# Side-chain replacements in a minibinder against a Leptospira DUF7674 protein

The target was a DUF7674 family protein from Leptospira.

Target sequence: MSSDFILFDDTGSSDALSKVLIKTFPNFQIFLNDSIFIEKKTAITVHGVFAEFSHYFIENFQKLTEEQLTELLNFIEDSFQSKFSNLNNAVCTCFLENLNDDTILNKLEIFLGKRTREYLQNL

Starting binder sequence: SLSPEEEFEEFLKVRDRAKEKFEEILESDEDEEEKKRIIRRLRSFFSAAYNGVELYFKEEGDKELEEEAEKIHDALKDEFDEVLQ

Computed backbone of the complex, before any changes:
Amino acid sequence: MSSDFILFDDTGSSDALSKVLIKTFPNFQIFLNDSIFIEKKTAITVHGVFAEFSHYFIENFQKLTEEQLTELLNFIEDSFQSKFSNLNNAVCTCFLENLNDDTILNKLEIFLGKRTREYLQNL
Amino acid sequence: SLSPEEEFEEFLKVRDRAKEKFEEILESDEDEEEKKRIIRRLRSFFSAAYNGVELYFKEEGDKELEEEAEKIHDALKDEFDEVLQ
């Protein structure tokens, strides 16, 4: 059972998602801490986390390791089988659809799982 | 936990905050390219909030709130896109 299955519900899933992403991408913590769109009074959602992560990812892409890309794309592929529709919806609408740079997409090709590849091909 | 009407009201608050941030960015001393970079992040953040409530309203079968949220999203997104063109 993937760790995302155990950790996600609507009220706590953004915290669990952030921890998963920060474990693989420690500098994302700094990016989130600096966000002017996330306020203490308003809880961030899994959609908001992935929207911010997409900008972090694109801005830092050339510094990312193959291990980081493998772990991320495995997580993304697993989300297509998650019971929690909000997780996969956030992955698709707030991360995958923001990747419109051909250089990035070409380099990601070897890391894509079948469902992720199919989603990107049908955009 | 929240009802559809309560989720919609939370979305309206997000819309209002996004509009406030947009105006602050436009009035700031940042150069044009930095303003656009920040507005692209704001657009992504706002569209993320919309995608979340859209999914919720579809799952609840609340087509009226789904359509209203879409109109609100598209109106403010169009303002962002005009600056980013």
């Amino acid at each position: 059972m993937s760790s995302d299955f155990i950790l996600f519900d609507d009220t706590g899933s953004s915290d669990a998602l952030s921890k998963v992403l920060i474990k693989t991408f420690p500098n994302f913590q700094i990016f989130l801490n600096d966000s002017i769109f996330i306020e203490k009074k308003t809880a961030i959602t899994v959609h908001g986390v992935f929207a911010e992560f997409s900008h972090y990812f694109i801005e830092n892409f050339q510094k990312l390791t193959e291990e980081q890309l493998t772990e991320l794309l495995n997580f993304i592929e697993d989300s297509f089988q998650s019971k929690f529709s909000n997780l996969n919806n956030a992955v698709c609408t707030c991360f995958l659809e923001n990747l419109n740079d051909d250089t990035i997409l070409n380099k990601l090709e070897i890391f894509l799982g079948k469902r992720t590849r199919e989603y990107l091909q049908n955009l | 936990s929240l009802s559809p009407e309560e989720e919609f009201e939370e979305f309206l608050k997000v819309r209002d905050r996004a509009k406030e941030k947009f105006e602050e960015i436009l009035e700031s001393d940042e150069d044009e390219e930095e303003k656009k970079r920040i507005i692209r992040r704001l657009r992504s953040f706002f569209s993320a909030a919309y995608n979340g409530v859209e999914l919720y309203f579809k799952e609840e079968g609340d087509k009226e709130l789904e359509e209203e949220a879409e109109k609100i999203h598209d109106a403010l997104k169009d303002e962002f896109d005009e600056v980013l063109q």

Nothing here was measured; every structure and every effect on binding is a computed prediction.

## Step 1: Serine in place of Leu42 and Gly52

For the binder carrying serine in place of both Leu42 and Gly52, predicted association with the target was favored over the starting design. Both positions lay in the binder's second helix. Ser42 rested against target Phe37, as the leucine had. Gly52 had only grazed target His47, whereas Ser52 settled against both His47 and Thr45, perhaps filling space that glycine left empty.

Elsewhere, binder Lys21 reached target Ile36, and binder Arg41 traded contact with target Phe37 for a hydrogen bond to the backbone of target Phe31. Neither replacement could be credited alone, and the design with both became the baseline.

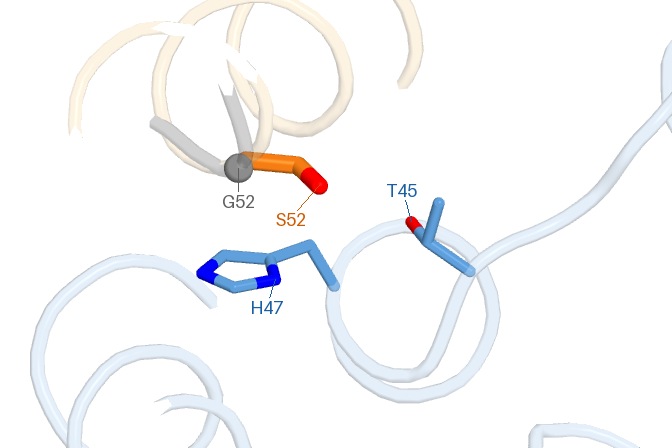
Serine in place of binder Gly52 near target Thr45 and His47, with the old residue gray, the new one orange and the target's residues blue. The close-ups each come from a single predicted structure, whose polar contacts are dashed; the description keeps to bonds found in a majority of the models.

## Step 2: Leucine in place of Arg17

Leucine was modeled in place of Arg17, in the binder's first helix, and it appeared to enhance binding. The arginine had formed a salt bridge with target Glu39 and a hydrogen bond to the backbone of target Ile36. Leucine gave these up but stayed against target Phe37 and added contact with target Lys40, while binder Arg41 gained a salt bridge to target Asp34. A nonpolar side chain probably suited the aromatic ring and the lysine's hydrocarbon stem better than another positive charge did. Leu17 joined the baseline.

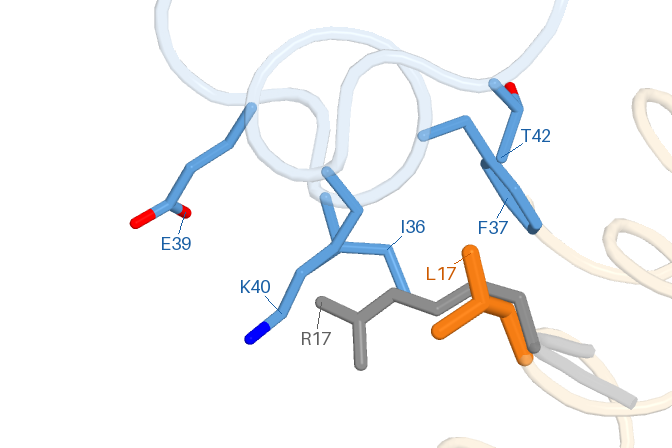
Leucine in place of binder Arg17, with target Ile36, Phe37, Glu39 and Lys40.

## Step 3: Lysine in place of Phe45, alanine in place of Ser52

With lysine in place of Phe45 and alanine in place of Ser52, the binder's affinity was estimated to be far lower than the baseline's. Phe45, in the second helix, had lain against target Phe37, Ile44, Gly48 and Glu52. Lysine reached target Ile38 but left Ile44 and Gly48, and Ala52 lost target Thr45. Binder Glu10 and Val14 also parted from the target. Putting a charge where a ring had packed was a plausible cause, although the alanine may have contributed. Neither was kept.

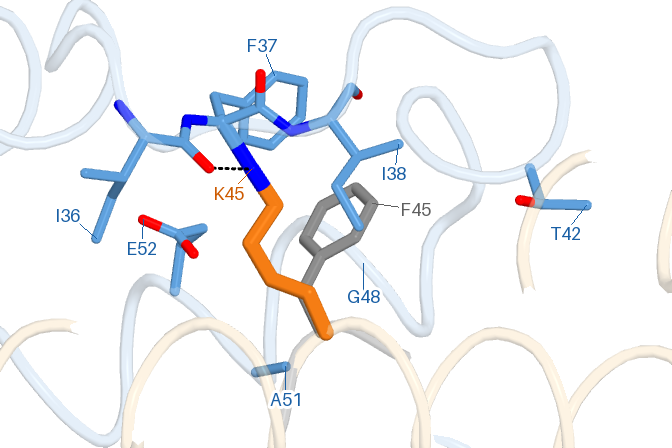
Lysine in place of binder Phe45, with target Phe37, Ile38, Gly48 and Glu52.

## Step 4: Isoleucine in place of Phe80

With isoleucine in place of Phe80, predicted binding stayed put. This position lay in the binder's third helix, where neither side chain made lasting contact with the target, so there was little at the interface to gain or lose. The baseline retained Phe80.

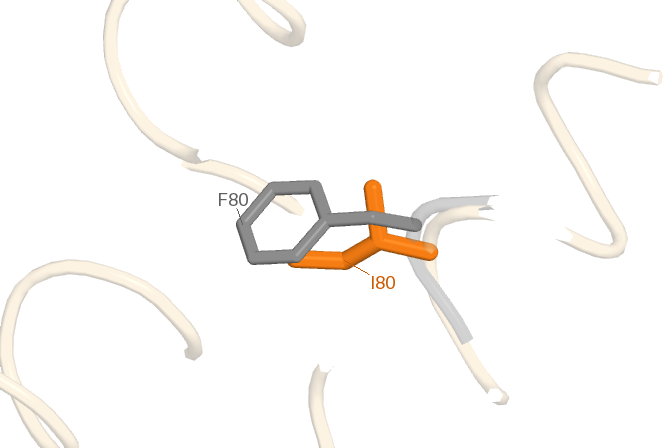
Isoleucine in place of binder Phe80, with no target residue near enough to be drawn.

## Step 5: Lysine in place of Leu17, tyrosine in place of Ser52

For the binder carrying lysine in place of Leu17 and tyrosine in place of Ser52, computed association was strongly disfavored relative to the baseline. Lys17 formed a salt bridge with target Glu39 but abandoned target Phe37 and Lys40. Tyr52 kept the serine's partners, while binder Phe45 shifted from target Ile44 to Ile38. As in step 2, packing at position 17 seemed worth more than an ion pair, though the tyrosine's bulk could also have disturbed the fit. Both were discarded.

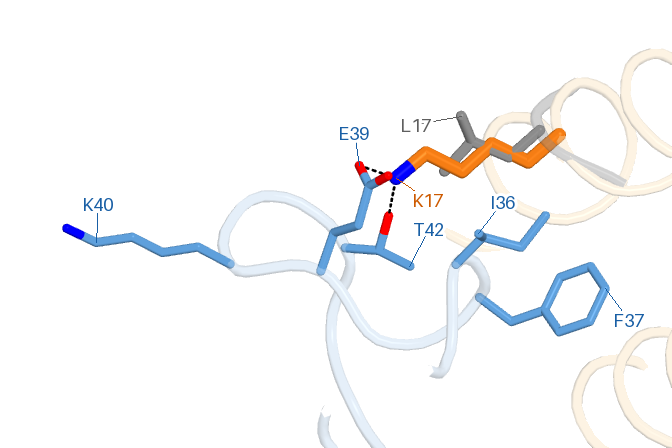
Lysine in place of binder Leu17, with target Phe37, Glu39 and Lys40.

## Step 6: Serine in place of Asp31, asparagine in place of Ser42, aspartate in place of Ser44

The binder modeled here had serine in place of Asp31, asparagine in place of Ser42 and aspartate in place of Ser44, which together appeared to enhance binding. Position 31, in a loop, had no stable target contact before or after. Asn42 sat against target Phe37, which Ser42 had by then only brushed. Asp44 preserved the serine's hydrogen bond to target His55, and its carboxylate may have been a better partner for the histidine.

Binder Leu17 also gained target Ile36, while binder Glu10 lost a hydrogen bond to the backbone of target Ala43. The individual contributions could not be separated, and all three replacements entered the baseline.

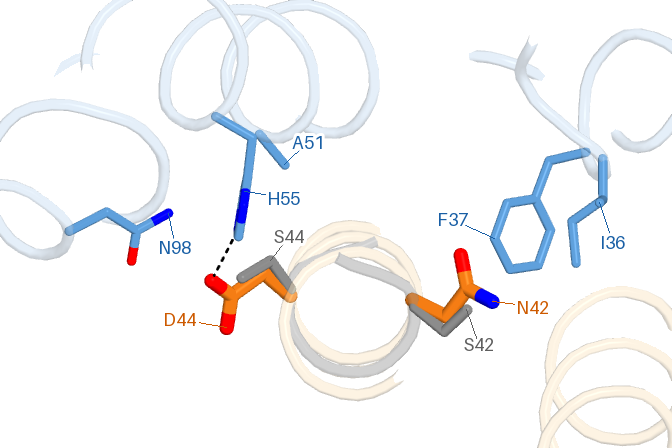
Aspartate in place of binder Ser44 and asparagine in place of Ser42, with target Phe37, His55 and Asn98.

## Step 7: Histidine in place of Glu10, phenylalanine in place of Leu17, aspartate in place of Asn51

With histidine in place of Glu10, phenylalanine in place of Leu17 and aspartate in place of Asn51, the binder's affinity was estimated to be much lower than the baseline's. In the first helix, neither His10 nor Phe17 held the target steadily, and binder Val14 lost target Phe37. Asp51 touched target Thr93 without the asparagine's hydrogen bond. Nonpolar character alone may not have sufficed at position 17, where a rigid ring could fit less readily than leucine. The baseline stood.

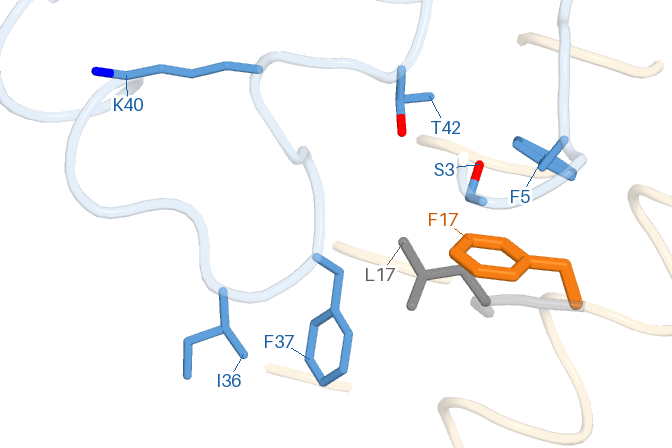
Phenylalanine in place of binder Leu17, with target Ile36, Phe37 and Lys40.

## Step 8: Methionine in place of Ala18, threonine in place of Arg37, histidine in place of Phe45

When the binder took methionine in place of Ala18, threonine in place of Arg37 and histidine in place of Phe45, predicted binding went down sharply. Met18 added contact with target Ile36, but the short, neutral Thr37 lost the salt bridge to target Glu59. His45 hydrogen-bonded to target Glu52 while losing target Ile44, and contacts with target Ala43 and Thr45 lapsed elsewhere. The new interactions apparently did not repay the lost ion pair and packing. None of the replacements was retained.

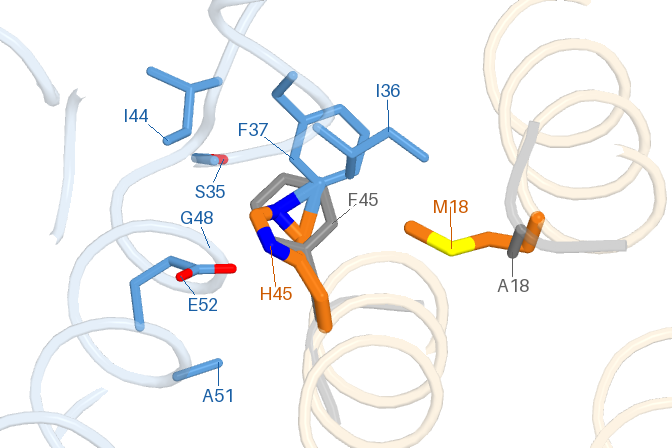
Histidine in place of binder Phe45 and methionine in place of Ala18, with target Ile36, Phe37, Ile44 and Glu52.

## Step 9: Aspartate in place of Glu10, glutamate in place of Arg37

For the binder carrying aspartate in place of Glu10 and glutamate in place of Arg37, predicted association was disfavored relative to the baseline. Asp10 still met target Ala43. Glu37, in the second helix, forfeited the salt bridge to target Glu59 and now shared that residue's charge, making it the likelier cause. The baseline was unchanged.

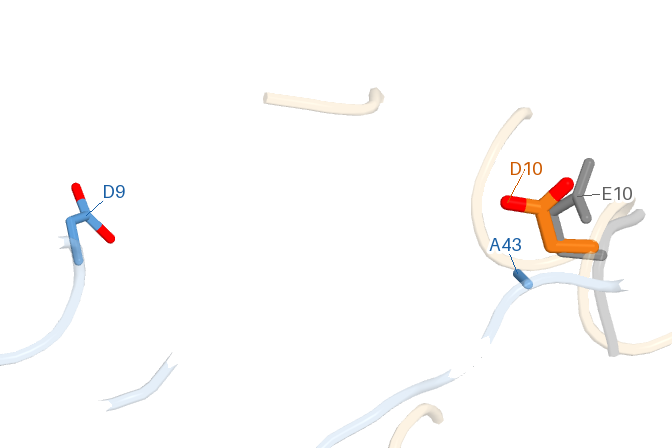
Aspartate in place of binder Glu10, with target Asp9 and Ala43.

## Step 10: Threonine in place of Ala48

Threonine was modeled in place of binder Ala48, and it appeared to impair binding severely. The alanine's methyl group, on the second helix, had nestled against target His47 and Cys94. The variant could not be placed reliably on the target, so its contacts were unknown, but this lone replacement suggested too little room for a larger, branched side chain. Ala48 stayed.

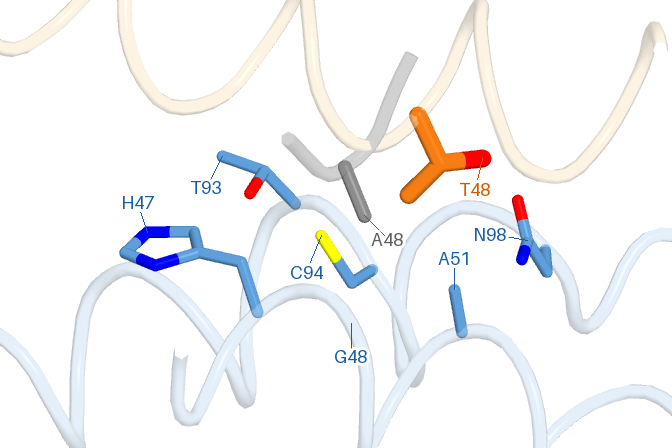
Threonine in place of binder Ala48, with target His47, Thr93 and Cys94.

## Step 11: Aspartate in place of Glu10, glutamine in place of Arg40

With aspartate in place of Glu10 and glutamine in place of Arg40, the binder's affinity was estimated to be close to the baseline's. Asp10 kept target Ala43, and Gln40, like the arginine, merely skimmed target His55. Binder Arg41 lost its packing against target Glu52 without evident cost. Neither replacement was adopted, but the tolerance of Asp10 strengthened the case against Glu37 in step 9.

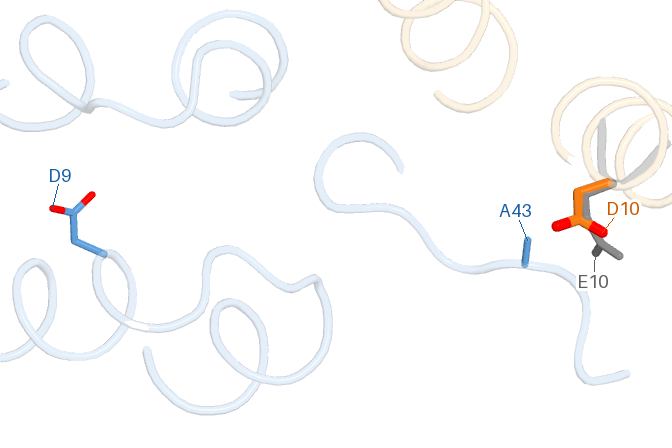
Aspartate in place of binder Glu10, shown beside target Asp9 and Ala43.

## Step 12: Methionine in place of Asn51

With methionine in place of binder Asn51, computed binding held about level. This second-helix position exchanged a hydrogen bond to target Thr93 for packing against the same residue. Either the bond contributed little or the new contact compensated for it. The baseline kept its asparagine.

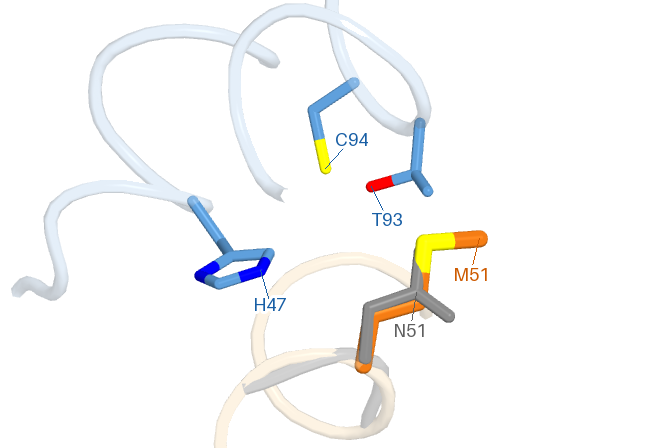
Methionine in place of binder Asn51, with target His47, Thr93 and Cys94.

## Step 13: Methionine in place of Glu10, tyrosine in place of Phe45 and Leu55

For the binder carrying methionine in place of Glu10 and tyrosine in place of both Phe45 and Leu55, predicted association was on par with the baseline. Met10 still touched target Ala43. Tyr45 lost target Ile44 but retained Phe37, Gly48 and Glu52, suggesting that a similar ring could do much the same job. Tyr55 kept target Asn86 and Asn89 and hydrogen-bonded to target Ser85, while the binder's own Glu59 lost its bond to that serine. These exchanges may have balanced, and none was carried forward.

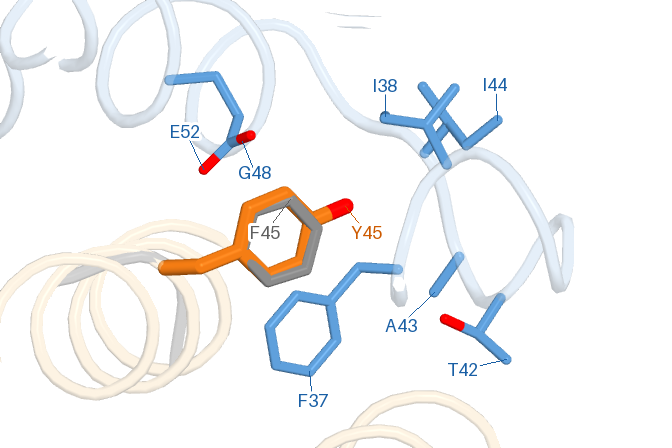
Tyrosine in place of binder Phe45, with target Phe37, Ile44, Gly48 and Glu52.

## Step 14: Tryptophan in place of Leu17, aspartate in place of Arg41

The binder modeled here had tryptophan in place of Leu17 and aspartate in place of Arg41, and binding appeared greatly impaired. No trustworthy arrangement of the complex emerged. Arg41, in the second helix, had formed salt bridges with target Asp34 and Glu52, which would probably repel an aspartate. Tryptophan may also have crowded the leucine's site. Both were rejected.

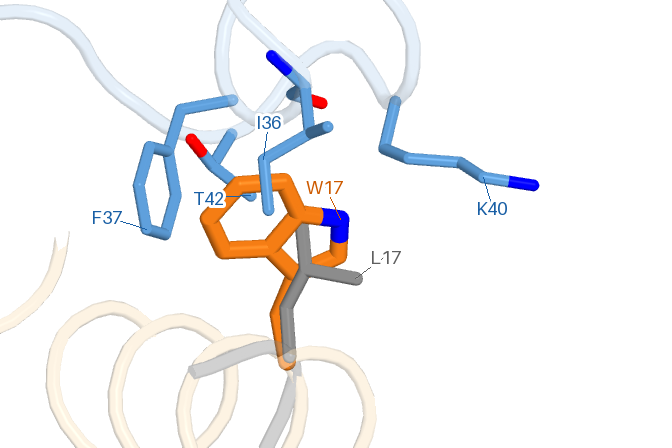
Tryptophan in place of binder Leu17, overlaid on the baseline's pose, with target Ile36, Phe37 and Lys40.

## Step 15: Tyrosine in place of Ala18, arginine in place of Lys21, isoleucine in place of Leu55

With tyrosine in place of Ala18, arginine in place of Lys21 and isoleucine in place of Leu55, the binder's estimated affinity was far below the baseline's. Unlike the alanine, Tyr18 scarcely met target Phe37, and binder Val14 and Leu17 lost that ring too. Arg21 loosened the contact with target Ile36, and Ile55 lost target Asn86. The bulky tyrosine may have pushed the first helix away, though its effect was not isolated. The baseline remained.

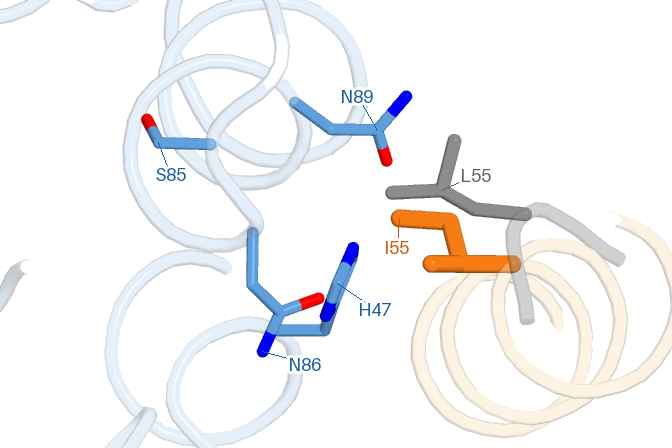
Isoleucine in place of binder Leu55, with target Ser85, Asn86 and Asn89.

## Step 16: Isoleucine in place of Arg41 and Leu55, arginine in place of Phe45

When the binder took isoleucine in place of both Arg41 and Leu55, with arginine in place of Phe45, predicted binding fell steeply. Ile41 kept only target His55, giving up the salt bridges and the backbone hydrogen bond. Arg45 paired with target Glu52 but left Ile44 and Gly48, and Ile55 exchanged target Asn86 for Ser85. Moving the positive charge one helical turn seemed a poor substitute for the original arginine and ring. The variant was set aside.

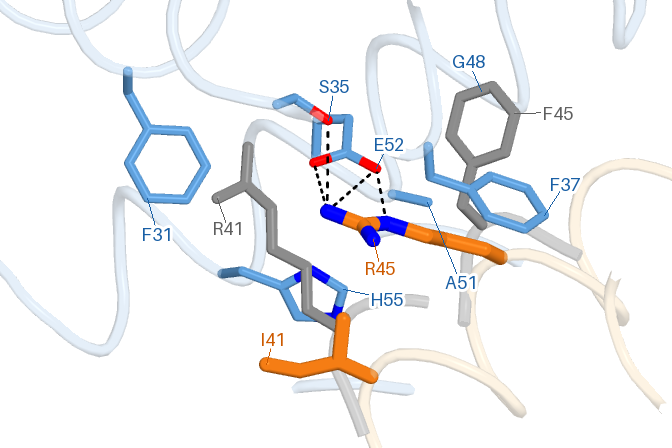
Arginine in place of binder Phe45 and isoleucine in place of Arg41, with target Phe31, Phe37, Glu52 and His55.

## Step 17: Aspartate in place of Glu10, glutamate in place of Ala18, asparagine in place of Asp44

For the binder carrying aspartate in place of Glu10, glutamate in place of Ala18 and asparagine in place of Asp44, computed association was heavily disfavored relative to the baseline. The complex was too uncertain for contacts to be assigned. Since Asp10 had been tolerated earlier, suspicion fell on the others: Glu18 brought bulk and charge where alanine had met target Phe37, and Asn44 may have paired less well with target His55. None was kept.

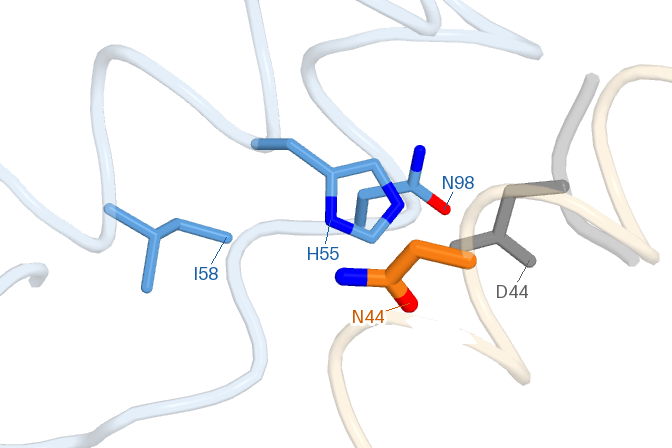
Asparagine in place of binder Asp44, with target His55, Ile58 and Asn98.

## The resulting design

The best design overall was the baseline from step 6, predicted to bind far better than the starting design and with a confidently modeled interface. It carried leucine in place of Arg17, serine in place of Asp31, asparagine in place of Leu42, aspartate in place of Ser44 and serine in place of Gly52.

Final binder sequence: SLSPEEEFEEFLKVRDLAKEKFEEILESDESEEEKKRIIRRNRDFFSAAYNSVELYFKEEGDKELEEEAEKIHDALKDEFDEVLQ

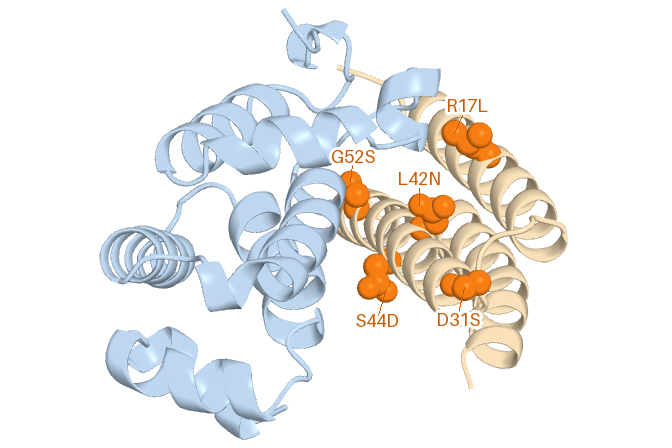
The whole final complex, with the target pale blue, the binder pale orange and the side chains that differ from the start as orange spheres.

## What this target wants from a binder

The predictions favored close packing around target Phe37, supplied by binder Val14, Leu17, a small Ala18 and a phenylalanine or tyrosine at 45, with Asn42 alongside. Leucine at 17 was the only gain traced to a single replacement. They also favored arginines at binder positions 37 and 41, facing target Glu59, Asp34 and Glu52, and a hydrogen-bonding partner for target His55 at 44. Near target His47, small side chains did best: alanine at 48 and serine at 52. Binder positions 10, 40, 51, 55 and 80 accepted some variation.

The predictions argued most directly against threonine at binder position 48. On the less certain evidence of combined replacements, they also discouraged charges or large rings at 17, bulk at 18 or 52, lysine, arginine or histidine at 45, and removal of Arg37 or Arg41. Variants that gained a salt bridge while giving up nonpolar packing were predicted to bind worse.